# Tuning a minibinder against a Pleurocapsales response regulator

The target is a two-component system response regulator from Pleurocapsales, or possibly one domain of it.

Target sequence: MSDKNILVIEDDEGIQAVTKFSLEMEDDWKVTSALCGKEGLIKAKSLHPDVILLDLVMPDINGIDILKELQSNQPTKKIPIILFTAKAVTINIPELQDNNVIGIITKPFDCLTLSAKIVNILKNS

Starting binder, 65 residues: PPLSEEERERLEIHEMIIEQLRKLLKAFDRKVKKGKGKGMSKKEIKKKRREMKKAFDQHKNSYAQ

Predicted structure:
């Protein structure tokens, strides 16, 4: 299993903890947390993560706006994004159809299978 | 007075997080017992376990605050 640096943009601290410990069960995976969109944008630019898990539903910041910002900046526009959201996404939004949105994981999720889902999405992109 | 719908949803999410953290702690302990490919030193294993346990205990006890 190759090294992975994963940025998780999610405002719920409990979901962050479950996600971090779930993914770091994989050897050589490292999770960085961002509890809001601004923190997420800063960390995406500085860390150059291999993949971003992005929650579209956050109370203070519209996840679509965060997606737009990531897609419009040269340092971050090619970083793969997996949507990590409570809603089954059938939304016809142009940003969701961009090349760097490579999959969707809905909440709730099983903490024991989350890493396998991410690996599968990355392989099929 | 009975819980509001919002309060019920928060409690359900809270309990789900506790259950998932408990599952993760058990799975971690199982992997360490089997000696499977951690790439971590014994010190790092103890630190990670302590962090997981702390998160579990904090979320388990937080509904009273």
């Amino acid at each position: 299993m190759s090294d992975k640096n994963i940025l998780v943009i999610e405002d719920d601290e409990g979901i962050q903890a479950v996600t971090k410990f779930s993914l770091e069960m994989e050897d050589d995976w490292k999770v960085t947390s961002a509890l809001c969109g601004k923190e997420g944008l800063i960390k995406a630019k500085s860390l150059h993560p291999d993949v971003i898990l992005l929650d579209l539903v956050m109370p203070d910041i519209n996840g679509i706006d965060i997606l737009k910002e990531l897609q419009s900046n040269q340092p971050t526009k090619k970083i793969p994004i997996i949507l990590f959201t409570a809603k089954a996404v059938t939304i016809n939004i142009p940003e969701l159809q961009d090349n760097n949105v490579i999959g969707i994981i809905t909440k709730p999720f099983d903490c024991l299978t989350l890493s396998a889902k991410i690996v599968n999405i990355l392989k099929n992109s | 007075p009975p819980l509001s719908e919002e309060e019920r949803e928060r409690l359900e999410i809270h309990e789900m997080i506790i259950e998932q953290l408990r599952k993760l702690l058990k799975a971690f302990d199982r992997k360490v017992k089997k000696g499977k490919g951690k790439g971590m030193s014994k010190k790092e294993i103890k630190k990670k376990r302590r962090e997981m346990k702390k998160a579990f205990d904090q979320h388990k006890n937080s509904y009273a605050q």

All structures and outcomes below are predictions from a model, and none has been tested by experiment.

## The first helix and the loop that follows

Trial 1 makes three substitutions in the starting binder: I17Y, L24I and E51D. On the binder's first helix, I17 rests on target G14 and I15, and L24 sits among target V18, F21, S22 and C111. On its second helix, E51 lies against target F21. The result is predicted to grip the target far less firmly than the parent sequence, meaning the best design so far, which is replaced only when a trial improves on it.

Y17 trades target G14 for V18, while I24 and D51 keep the same partners. Elsewhere, binder L21 leaves target F21, and binder K23 loses its salt bridge to target D110. The bulky tyrosine may displace the helix, though any of the three substitutions could contribute.

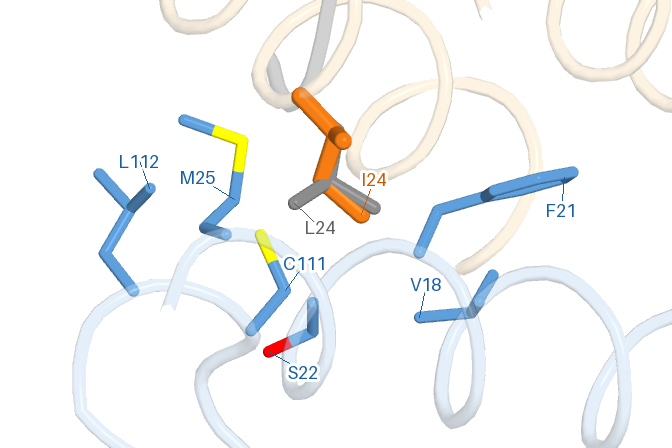
L24I among target V18, F21, S22 and C111, with the old side chain in gray, the new one in orange and target residues in blue. In every panel, a dashed line is a polar contact in that particular model; the text follows the consensus of the predictions, so the two can differ.

Trial 2 combines I17T and L24V with K23V. Besides pairing with target D110, binder K23 lies along target C111 and L112. With these substitutions, the modelled binder holds the target less firmly. T17 reaches only target G14, V24 no longer meets target V18, and V23 keeps the packing but cannot form the salt bridge. Binder L21 again parts from target F21. The smaller side chains probably cover this largely nonpolar surface less completely.

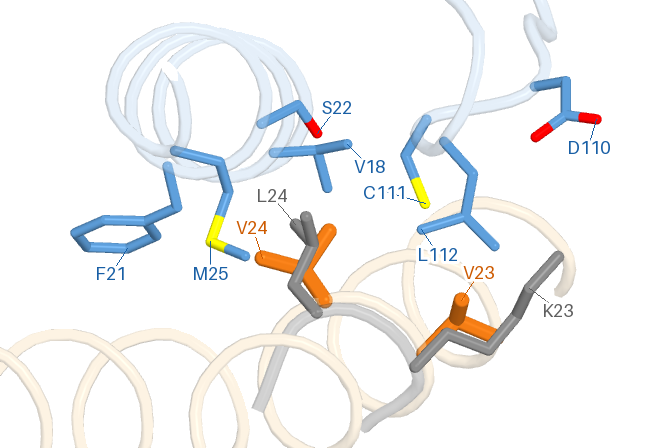
L24V and K23V beside target V18, F21, D110, C111 and L112.

Trial 3 introduces I17D, L21A and L24A. Binder L21 lies between the other two positions on the same helical face, touching target A17, V18 and F21. The predicted outcome is a greatly destabilized complex. The variant cannot be placed reliably on the target, so its contacts are unknown. Trimming both leucines to alanine plausibly removes much of the buried surface, while aspartate brings a charge to a nonpolar patch.

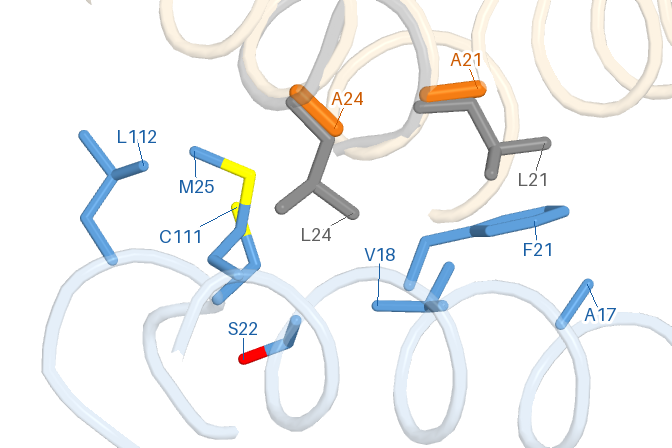
L24A and L21A near target A17, V18, F21 and C111, with the variant laid onto the earlier design's pose.

Trial 4 tests G39R in the binder's loop, where the glycine has no lasting contact with the target. With the parent sequence as the baseline, predicted affinity stays about level, and the substitution is not kept. R39 does form a salt bridge with target D28. Such a pair may gain little overall, because both charges give up favorable interactions with water and the long side chain loses freedom.

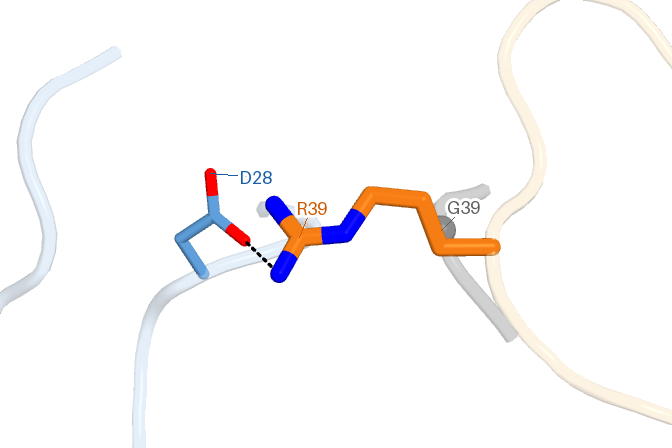
G39R next to target D28.

Trial 5 pairs I17K and L21R, which face the target stretch from G14 to F21, with F28I, where the binder's phenylalanine leans on target M25. In the parent sequence, this set appears highly unfavorable to predicted binding. No dependable bound arrangement emerges. A likely cause is the cost of burying positive charges against nonpolar side chains, although the effect of F28I cannot be separated out.

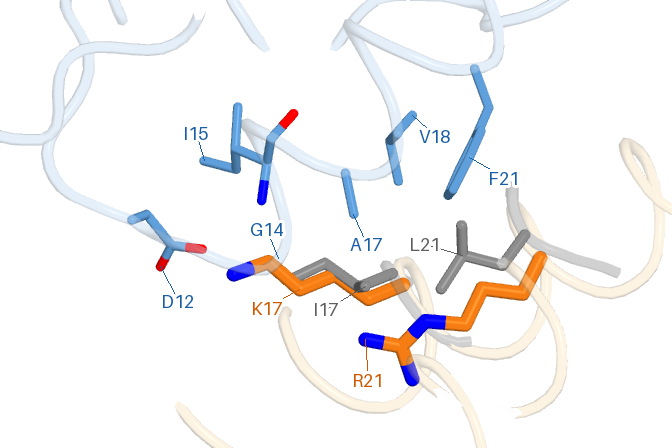
I17K and L21R near target G14, I15, V18 and F21, with the variant superimposed on the earlier design's pose.

Trial 6 makes I17T, K23Q and F28G, altering the residues that meet target G14 and I15, the patch around target D110, and target M25, respectively. This yields a binder expected to grip less firmly than the parent sequence. Here T17 touches target G14, I15 and V18, but Q23 has no salt bridge and only grazes target C111 and L112, and G28 hardly reaches target M25. Binder M52 picks up a contact with that methionine, apparently too little to offset the losses.

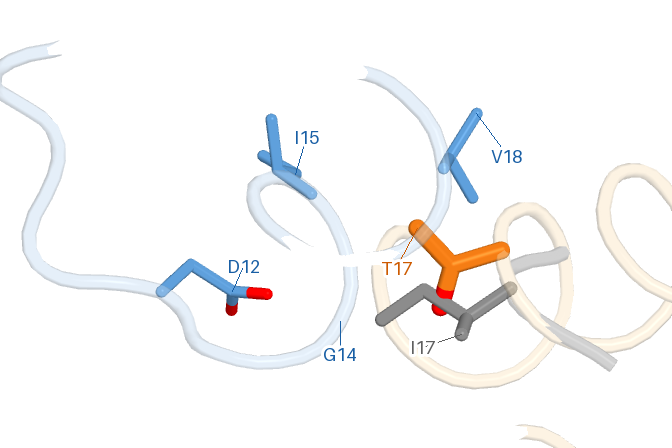
I17T beside target D12, G14, I15 and V18.

## The second helix, opposite target F21 and E24

Trial 7 makes E51Y alone, replacing the glutamate that lies against target F21. With tyrosine there, the binder is predicted to hold the target less firmly. Y51 only brushes the target ring. Nearby, binder K48 loses both its packing on that ring and its salt bridge to target E24, whose backbone it now hydrogen-bonds. Two neighboring aromatic rings do not necessarily stack, and this one seems to disturb the lysine instead.

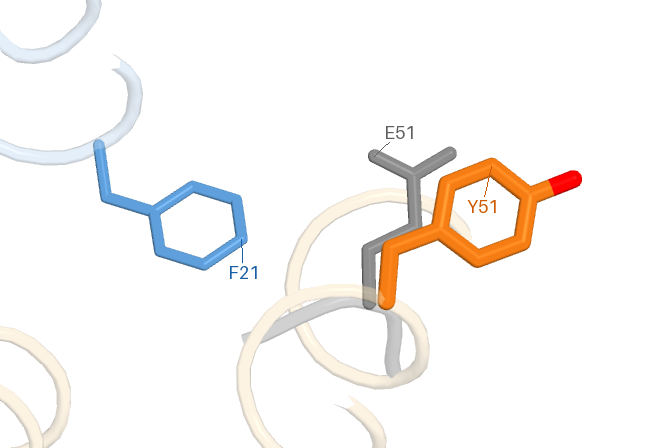
E51Y next to target F21.

Trial 8 changes that lysine itself, the partner of target F21 and E24, through K48N. The computed outcome is a less stable complex. N48 makes no persistent contact with the target. Lysine offers a long hydrocarbon stem and a positive tip, and asparagine has neither, which suggests that reach and charge are useful here.

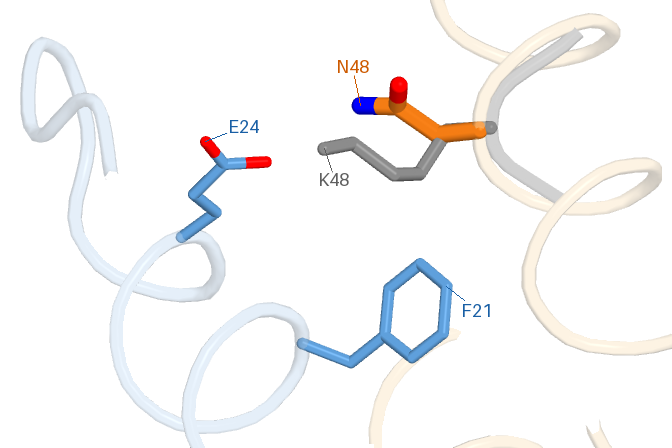
K48N with target F21 and E24.

## The rim and center of the interface

Trial 9 combines G37K and G39R in the binder's loop with K43A on its second helix. None of the old residues touches the target consistently. Relative to the parent sequence, the set raises predicted affinity, and all three substitutions are carried forward.

K37 hydrogen-bonds to the backbone of target M25 and forms a salt bridge with target D27. R39 lies against target D27 and pairs with D28, while A43 stays out of contact. Since G39R alone made little difference, K37 is a plausible source of the gain, perhaps by anchoring the loop together with R39. No variant separates it from K43A, however.

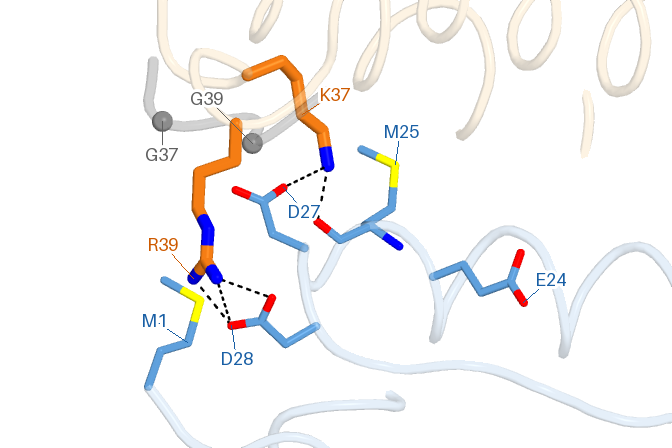
G37K and G39R near target M25, D27 and D28, with the old binder laid onto the new pose.

Trial 10 applies L24F, K48R and E51A to the new parent sequence. Binder L24 and E51 both touch target F21, and binder K48 pairs with target E24 while sitting near the like charge of target K20. The combination seems very unfavorable to binding in the model. With no trustworthy placement of the binder, contacts cannot explain the result. Phenylalanine may crowd the space that leucine fills, while the other substitutions may unsettle the second helix's fit.

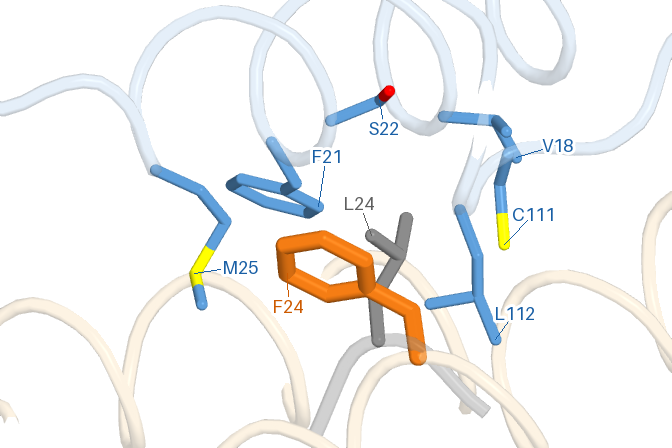
L24F among target V18, F21, S22 and C111.

Trial 11 makes I13H, one turn before binder I17, where the isoleucine has no regular partner on the target. It yields a binder predicted to grip more firmly than the parent sequence, and H13 is kept. The histidine hydrogen-bonds to target D12 and rests on target I15, and binder I17 gains packing against target I15 and V18. A ring with polar nitrogens probably suits this boundary between acidic and nonpolar surface. The gain comes even though binder K23 loses its salt bridge to target D110 and its packing on L112.

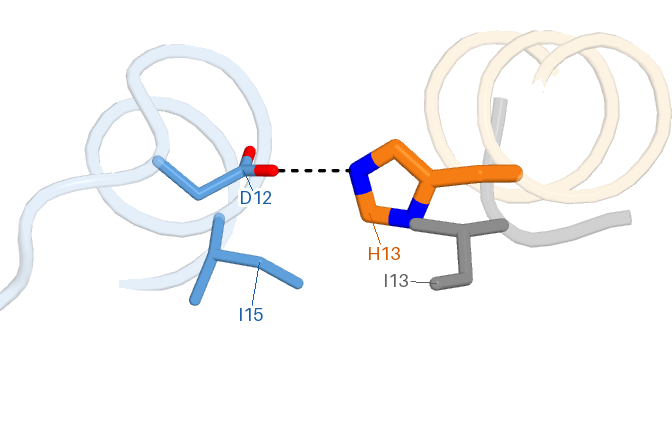
I13H beside target D12 and I15.

Trial 12 brings together P2N, A27L and Q58K. Binder P2 and Q58 have no settled contacts, and binder A27 just skims target M25 and L112. With these substitutions, the binder is expected to hold the target about as firmly, so the parent sequence stands. L27 settles against target M25, K58 pairs with target E13, and N2 remains unengaged. As with G39R alone, added contacts at the rim may barely repay their cost.

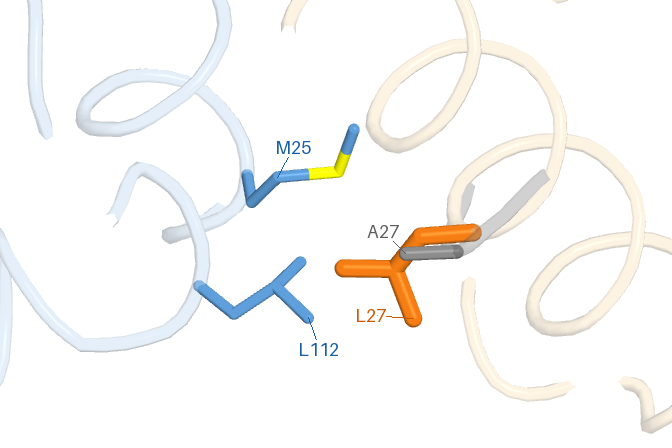
A27L with target M25 and L112.

Trial 13 tests L24N, replacing the leucine nestled among target V18, F21, S22 and C111. The predicted stability of the complex is essentially unchanged, and leucine stays. N24 hydrogen-bonds to the backbone of target V18 and still touches target F21 and C111. Binder K23 regains target D110 and L112, while binder K48 slips off target F21. The new interactions may compensate for lost nonpolar packing, so a polar residue of similar size can apparently serve here if it finds a partner.

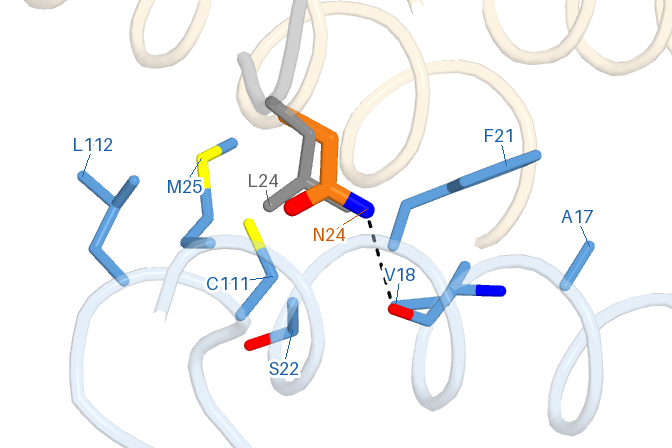
L24N among target V18, F21, S22 and C111.

## The first helix, near target D12 and I15

Trial 14 combines H13Q, I17W and K23N. Binder H13 engages target D12 and I15, binder I17 covers target G14, I15 and V18, and binder K23 lightly touches target C111 and L112. Against the parent sequence, computed affinity falls sharply. Q13 loses the histidine's contacts, and N23 remains marginal. W17 leaves target G14 and extends to target P108 and F109, while binder L21 comes off target F21. Both the missing hydrogen bond and an oversized ring could be responsible.

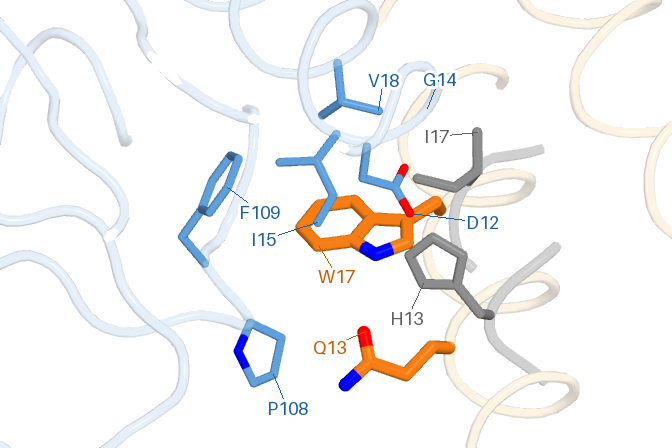
I17W and H13Q near target D12, G14, I15, P108 and F109.

Trial 15 reverses a charge with R10E, at a binder position with no sustained target contact. Placed in the parent sequence, it seems inconsequential for predicted binding and is not retained. E10 finds no partner either, and probably lies too far from the target for its charge to matter much.

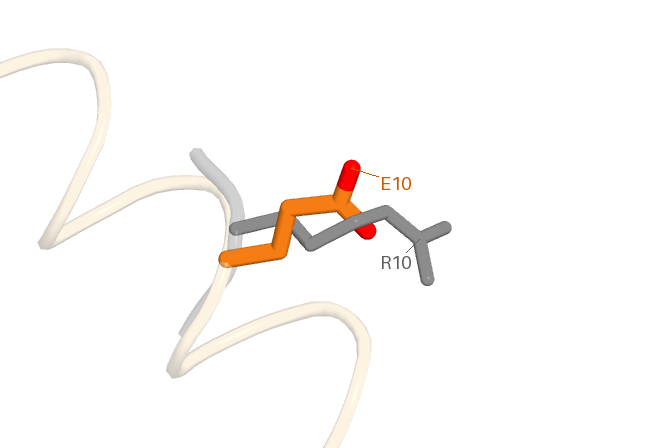
R10E, with no target residue close enough to be drawn.

## Around target M25 and G14

Trial 16 makes F28M, K37R and H59Q. Binder F28 rests on target M25, binder K37 links that residue's backbone with target D27, and binder H59 grazes target G14. The resulting binder is modelled as gripping far less firmly than the parent sequence. M28 still meets target M25 and Q59 brushes target E13 and G14, but R37 loses the lysine's contacts. Binder L21 and K48 also leave target F21. Positive charge alone may therefore be insufficient at position 37, though the other substitutions could share the blame.

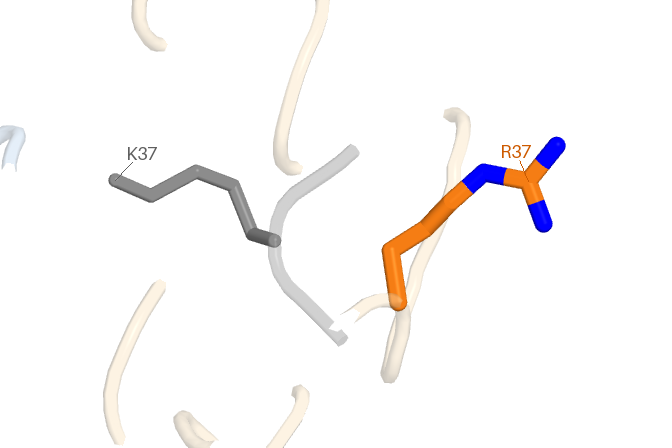
K37R, with the old binder laid onto the new pose and no target residue near enough to be drawn.

Trial 17 introduces K23Q, K36E and H59Y. The old residues make only glancing contacts, with target C111 and L112, target D27, and target G14, respectively. With these substitutions, the binder holds the target about as firmly in the prediction, and none is kept. Q23 and E36 remain peripheral, Y59 sits more fully on target G14, and binder K48 loses its packing on target F21. These lightly engaged positions appear tolerant, unless opposing effects cancel.

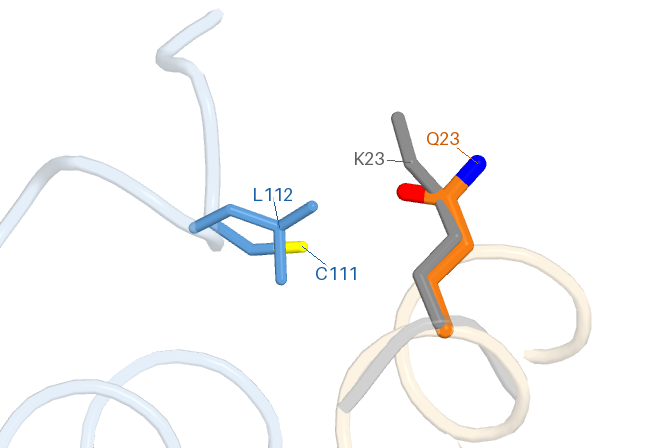
K23Q beside target C111 and L112.

Trial 18 tests K31R, where the binder's lysine lies against target M25. The computed outcome leaves the complex about as stable as before, and lysine stays. R31 keeps that packing and adds a hydrogen bond to the methionine's backbone, while binder L21 loses target F21. The two changes may balance. That same loss accompanies several poorer variants, but this trial suggests it cannot explain them by itself.

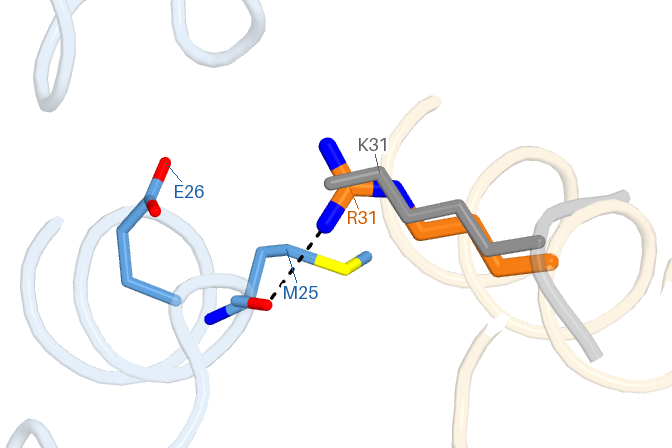
K31R near target M25 and E26.

Trial 19 combines I17W, A27Q and M52F. Binder I17 covers target G14, I15 and V18, binder A27 skims target M25 and L112, and binder M52 rests on target F21. With the parent sequence as the baseline, the set greatly lowers predicted affinity. Q27 meets target M25 and F52 stays on target F21. W17 again gives up target G14 and reaches F109, as binder L21 leaves target F21. The resemblance to trials 1 and 14 suggests that a large ring fits poorly at position 17, although it is never tested alone.

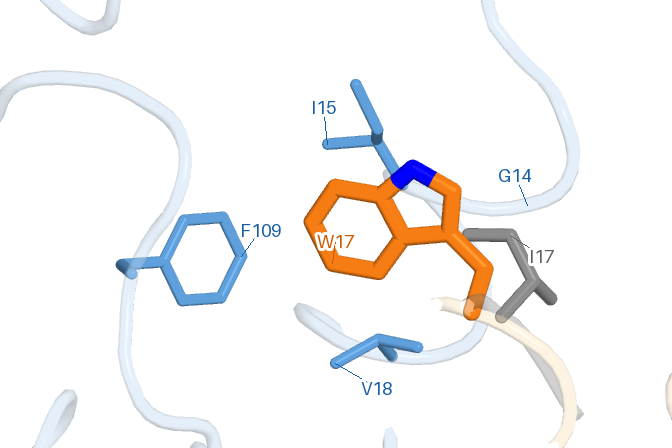
I17W among target G14, I15, V18 and F109.

## What this target wants from a binder

The best design overall comes from trial 11. It carries I13H, G37K, G39R and K43A, has a confidently modelled interface, and is predicted to bind better than the starting binder.

Final sequence: PPLSEEERERLEHHEMIIEQLRKLLKAFDRKVKKGKKKRMSKAEIKKKRREMKKAFDQHKNSYAQ

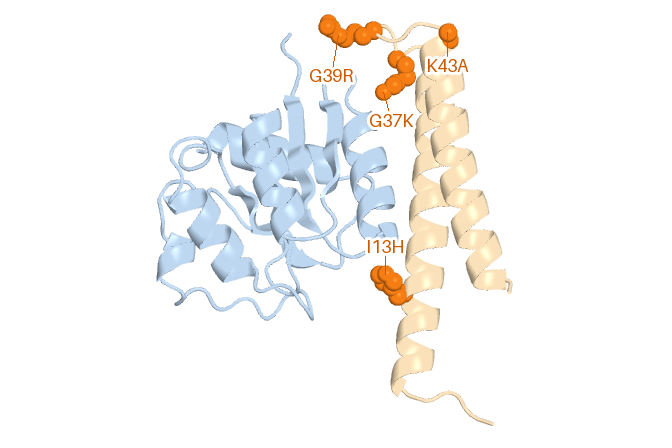
The whole final complex, with the target in pale blue, the binder in pale orange and the side chains that differ from the start as orange spheres.

The predictions favor a nonpolar face on the binder's first helix, with I17, L21, L24 and F28 running along the target helix from G14 to M25 and binder Q20 adding contact with target V18 and C111. Isoleucine at 17, leucine at 21 and phenylalanine at 28 are the best-supported choices, since every variant that replaces them fares worse, though always alongside other substitutions. Position 24 accepts either leucine or a similarly sized asparagine that can reach the target backbone.

On the binder's second helix, K48, E51, M52 and A55 surround target F21. The predictions favor a long, positive lysine at 48, within reach of target E24, and glutamate over tyrosine at 51. The predicted gains lie at the two ends of the interface: histidine at binder position 13 against target D12 and I15, and a loop bearing K37 and R39 against target D27 and D28, introduced together with K43A.

The predictions argue against charges or large rings in the middle of the nonpolar face, against trimming its side chains to alanine or glycine, and against assuming that arginine can stand in for lysine at 37. Binder positions such as 10, 23, 36 and 58 look more forgiving, but an extra contact at the rim does not by itself promise a gain in predicted affinity.